The site on the gamma subunit of glutaconyl-CoA decarboxylase from Rhodobacterales poses a problem of mixed chemistry. Flexible, greasy methionines and a pair of prolines lie among glutamates, a lysine and a stretch of strand backbone. A binder has to cover nonpolar surface without stranding the polar groups beside it.

The target sequence is: MFFELNGQPRVIRVPNRLVKSSTEQRPKAEAGNANHIGAPMPGVVATVAVTTGQEVKEGDLLLTIEAMKMETGIHAERDATIKAVHATPGGQIDAKDLLVELQ

The starting minibinder, 91 residues long, is: HNNHNSAASAARFERSFDRLLRERPDLFRRILERYGLGEDLSDEEFLELLYDMRDFFLDYNERRGIDVGRFSDDEIIDRFDDFVRRHFRPR

The structures here are computed rather than measured, so every effect on binding is a prediction. At the outset, the binder lays helix 3 across the site and runs a short C-terminal strand alongside a target strand. Each design is made from the best so far, the incumbent, and compared with it.

The first design is L47R/F56V, both in helix 3. L47 has no steady target contact, while F56 rests against target P40 and T72. Per the run, the pair appears to compromise predicted binding severely. No reliable pose emerges. Valine may be too short to replace the ring, although the new arginine could also contribute.

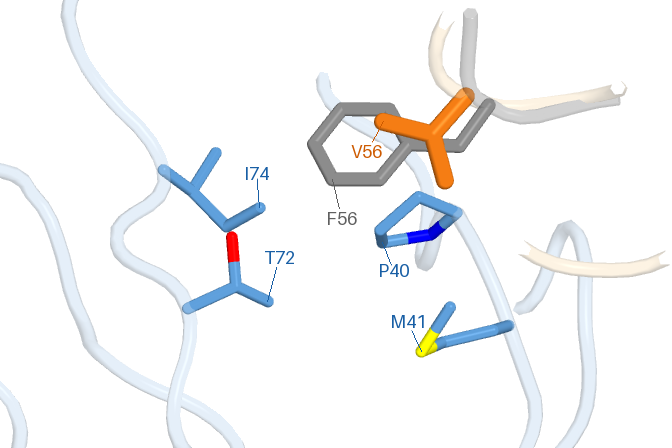
F56V beside target P40, M41, T72 and I74, with the old side chain gray, the new one orange and target residues blue. The close-ups each come from a single predicted structure, whose polar contacts are dashed; some don't hold up in repeat predictions, and the text doesn't count them.

Next comes E48R/F88H/R89Q. E48 in helix 3 grazes target M68; on the binder strand, F88 covers target M41, M70 and T72, and R89 pairs its backbone with target E71. Per the model, the combination probably impairs recognition badly, leaving no trustworthy placement. A polar histidine among methionines is a plausible cause, but it is not isolated.

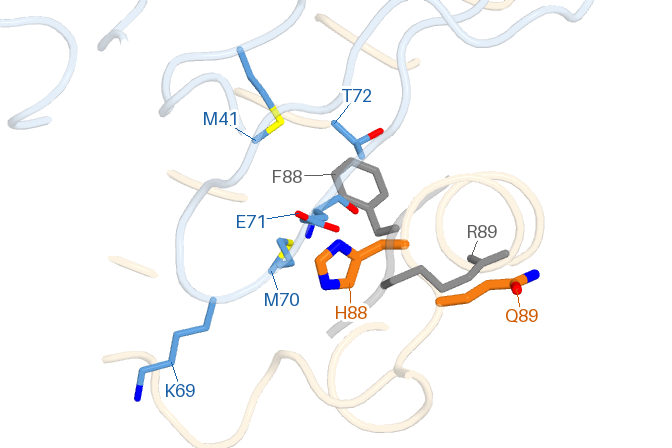
F88H and R89Q near target M41, M70, E71 and T72.

F88V alone replaces that same ring over target M41, M70 and T72. It is likely a large setback, and the model finds no settled pose. This incumbent seems to depend on the phenylalanine's bulk to cover the patch.

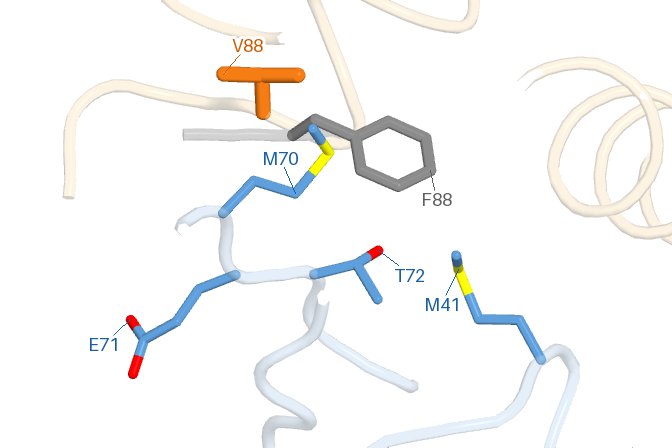
F88V with target M41, M70, E71 and T72.

E48Q/R91K alters the glutamate skimming target M68 and the terminal arginine, which forms a salt bridge with target E66 and a backbone hydrogen bond with target K69. The pair appears to boost predicted binding and becomes the incumbent. Q48 now packs against M68, and K91 keeps the arginine's interactions. Removing a charge beside methionine may help, though neither substitution is tested alone.

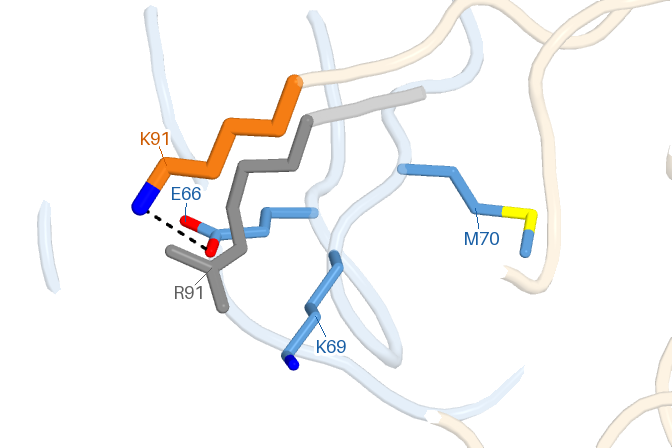
R91K beside target E66, K69 and M70.

F88V is then made in this new background, where F88 still lies on target M41, M70 and T72. Per the model, it probably impairs recognition severely. Again there is no dependable pose, suggesting that Q48 and K91 cannot make up for the missing ring.

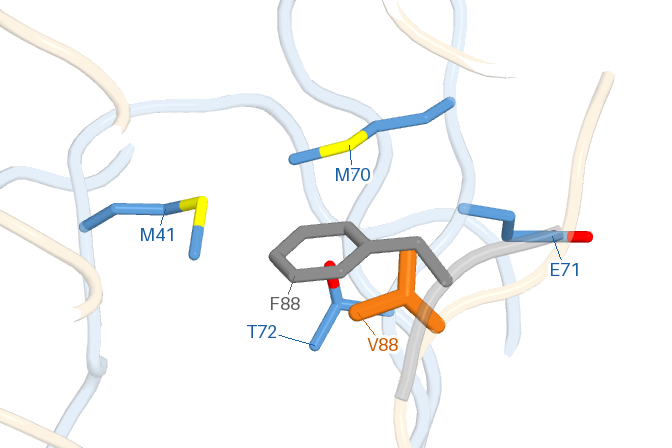
F88V facing target M41, M70, E71 and T72.

G38S/E45M/R89L changes a loop glycine with no steady contact, a helix 3 glutamate brushing target M68, and the arginine whose backbone bonds to target E71. The set is likely a major setback, with no convincing complex. The contacts do not explain this, since leucine could make the same backbone bond.

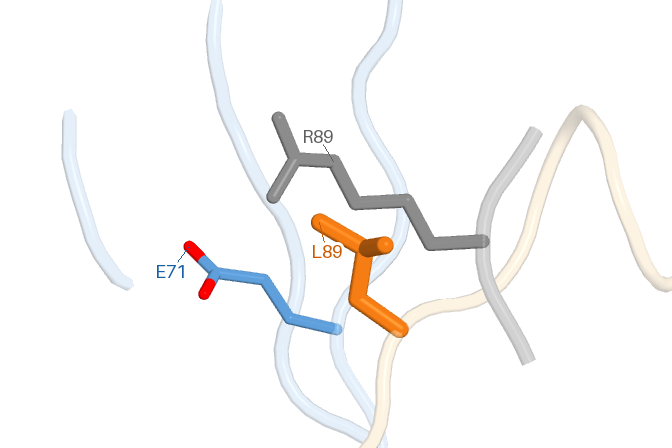
R89L beside target E71.

N3H falls in the binder's N-terminal loop, which makes no steady contact. In the predictions it appears to be neutral, and the incumbent stays. Histidine finds no partner on the target either.

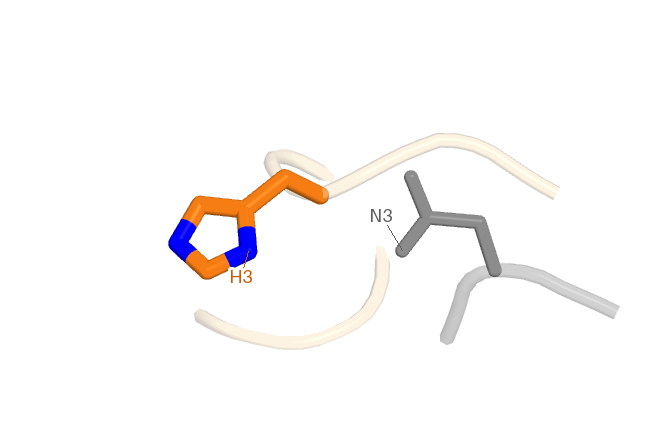
N3H, with no target residue near enough to draw.

L49A/M53Y/F88V changes three binder residues that meet on target M70. L49 in helix 3 also touches target M68, M53 lies one turn along, and F88 also reaches target M41 and T72. Per the model, the trio probably enhances recognition greatly, and all three are carried forward. Y53 spans target M41, M70 and T72 and hydrogen-bonds to T72, while A49 keeps M68 and V88 keeps M70. Binder F56 gains target M41 and I74, and binder H87 trades its bond to T72 for backbone pairing with target G73.

Tyrosine thus covers from the helix what phenylalanine covered from the strand. That probably explains why valine is now tolerated, and the smaller neighbors may make room for the new ring.

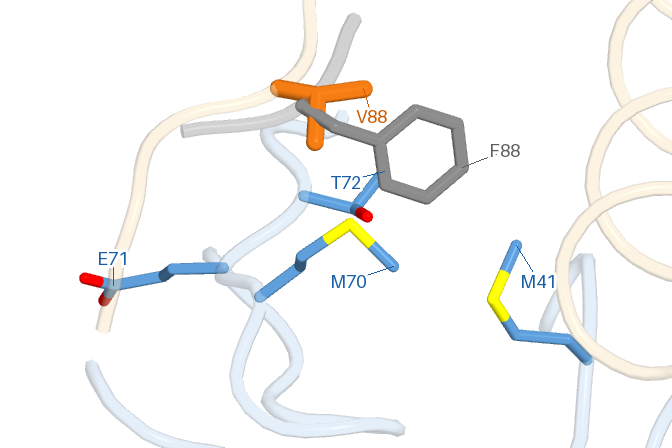
F88V near target M41, M70, E71 and T72.

E45N/Y53F/F56S lies wholly in helix 3. E45 by now rests on target M68, Y53 makes its bond to target T72 amid the methionines, and F56 covers target P40, M41, T72 and I74. This is likely a large setback, and the binder cannot be placed reliably. Losing a hydroxyl and a neighboring ring together could explain it, but their shares cannot be separated.

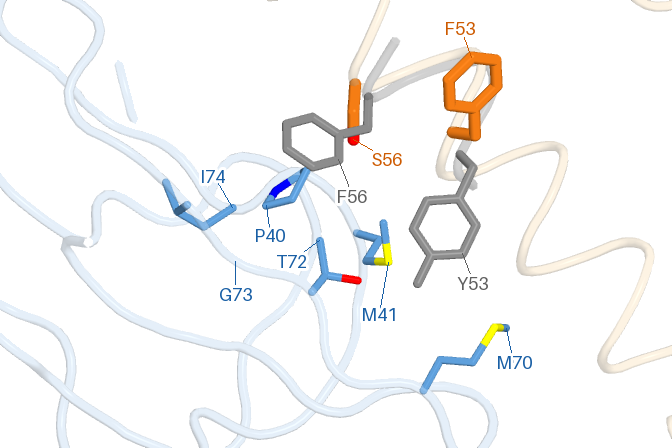
F56S and Y53F near target P40, M41, M70, T72 and I74.

D52Q/V88L replaces a helix 3 aspartate against target M41 and the strand valine against target M70. Per the run, the pair appears to compromise predicted binding. Q52 contacts target M68 instead, and L88 only skims target M70, E71 and T72. Binder L41 and E45 engage target K69, but binder L41 and Q48 lose M68, and F56 loses target I74. The longer side chains may nudge the interface out of its fit.

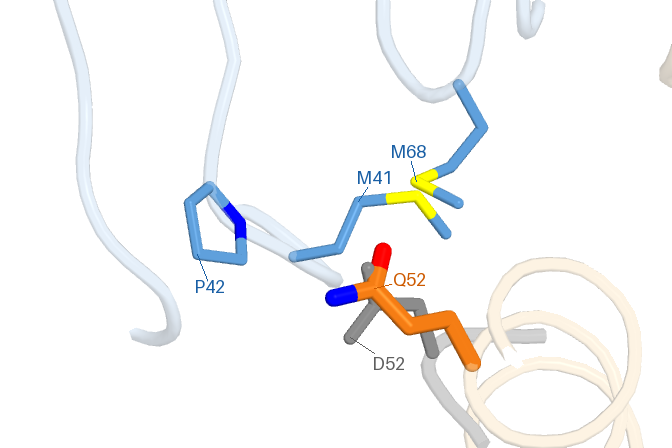
D52Q beside target M41, P42 and M68.

K91R restores the terminal arginine where lysine touches target E66, K69 and M70. Per the model, it probably leaves recognition intact, and K91 is retained. Arginine keeps those contacts and adds a salt bridge to target E71, which may be worth little at a chain end open to water.

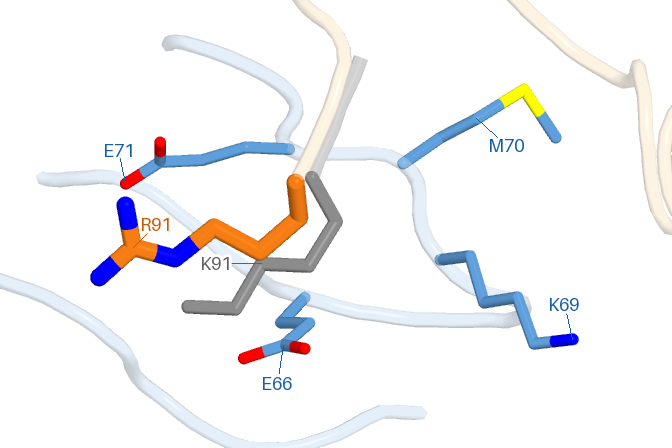
K91R with target E66, K69, M70 and E71.

Y53I/H87T exchanges the tyrosine over target M41, M70 and T72 and the helix 4 histidine paired with target G73. It is likely a severe setback. T87 preserves the backbone bond, whereas I53 hardly reaches the two methionines and loses T72. That points toward the missing tyrosine, without clearing the threonine.

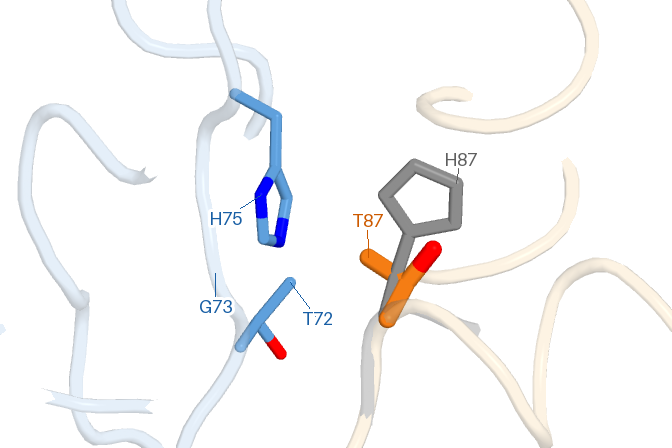
H87T beside target T72, G73 and H75.

A49S adds a hydroxyl to the helix 3 alanine against target M68. It appears neutral for predicted binding, so alanine stays. Serine lightly brushes target M68 and M70, and binder R63 stops packing against target E77. Either small residue seems to fit here.

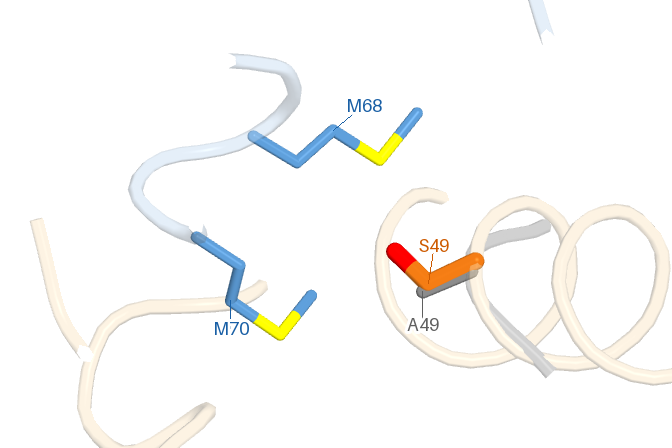
A49S near target M68 and M70.

Y53P puts proline in place of the ring that covers target M41 and M70 and bonds to T72. In the model it probably impairs recognition drastically, and no credible pose remains. Proline offers neither the reach nor the hydroxyl, and it may also distort helix 3.

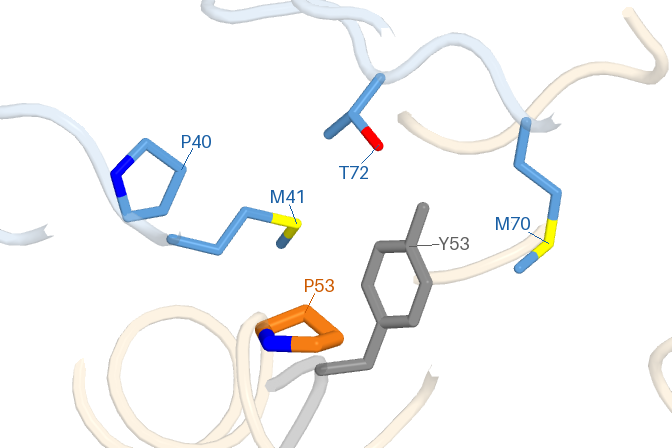
Y53P with target P40, M41, M70 and T72.

D52W replaces the helix 3 aspartate that touches only target M41. It is likely an improvement and joins the incumbent. The modeled indole stretches across target M41, P42, A67 and M68. A broad ring presumably suits this nonpolar surface better than a short carboxylate, which is costly to strip of water.

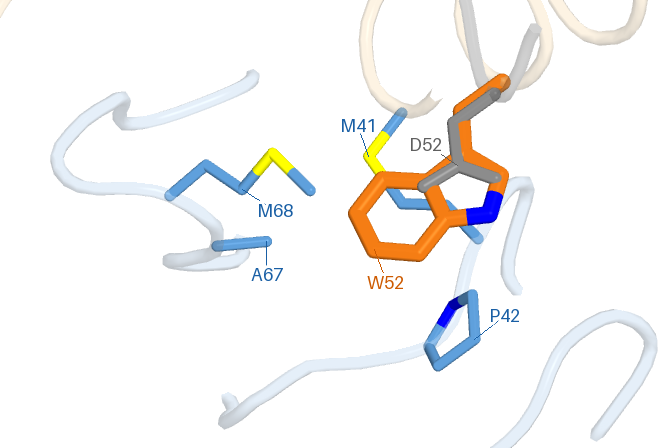
D52W beside target M41, P42, A67 and M68.

F56L swaps the ring now lying on target P40, T72 and I74 for a branched aliphatic chain. Per the run, it appears to compromise predicted binding heavily. Leucine keeps P40 and I74 but loses T72, while binder H87 picks up target H75. Hydrophobicity alone seems insufficient; the ring's reach and flat face probably matter.

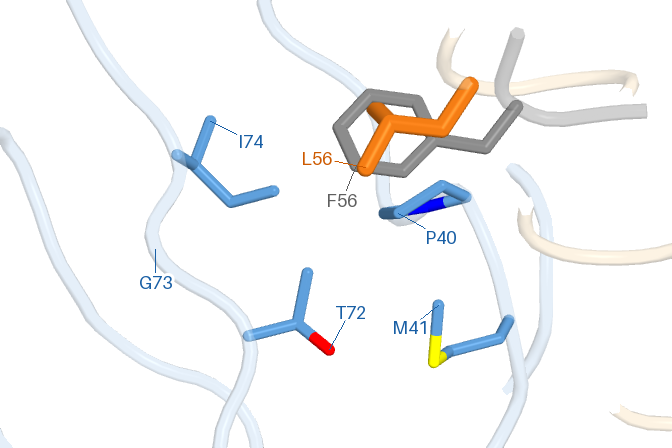
F56L near target P40, T72 and I74.

D40Q/E45W/F56E changes the loop aspartate that bridges to target K69, the glutamate on target M68, and the phenylalanine on target P40, T72 and I74. The combination is likely a large setback, with no well-defined pose. A carboxylate on that largely nonpolar patch is a reasonable suspect, though removing the salt bridge or adding tryptophan could also hurt.

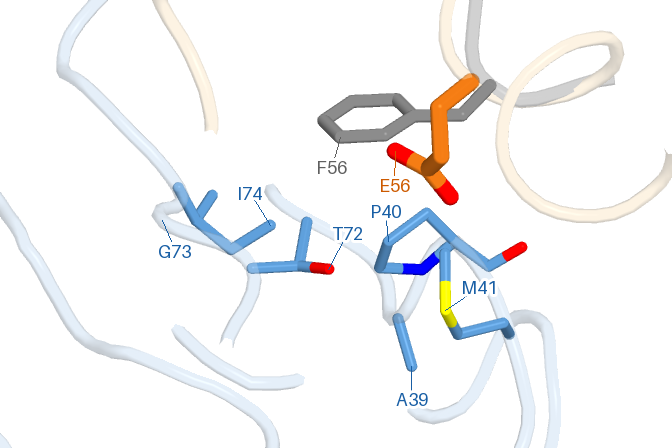
F56E with target P40, M41, T72 and I74.

The best design overall carries E48Q/L49A/D52W/M53Y/F88V/R91K. It is predicted to bind far better than the start, and its interface is modeled with confidence.

Its sequence is: HNNHNSAASAARFERSFDRLLRERPDLFRRILERYGLGEDLSDEEFLQALYWYRDFFLDYNERRGIDVGRFSDDEIIDRFDDFVRRHVRPK

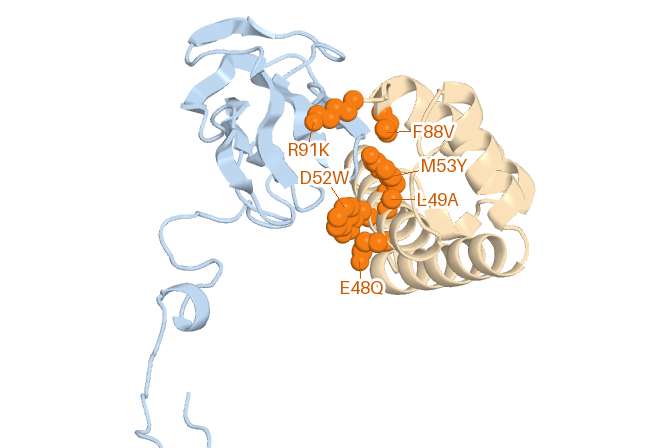
The whole final complex, with the target pale blue, the binder pale orange and side chains that differ from the start as orange spheres.

For this target, the predictions favor three aromatic residues on binder helix 3: tryptophan at 52 across target M41, P42, A67 and M68; tyrosine at 53 over target M41 and M70, with a hydrogen bond to T72; and phenylalanine at 56 on target P40, T72 and I74. With that tyrosine present, they favor compact neighbors, alanine or serine at 49 and valine at 88. Binder L37, L41, E45 and Q48 complete the cover over target M68 and M70.

Around this core, the favored design pairs the backbone of binder positions 87, 89 and 91 with target G73, E71 and K69. It also matches charges, with binder D40 against target K69, binder R63 against target E77, and lysine or arginine at 91 against target E66. The predictions argue against giving up the rings at 53 or 56, even for aliphatic side chains, and against shrinking position 88 unless another ring covers the methionines in its place.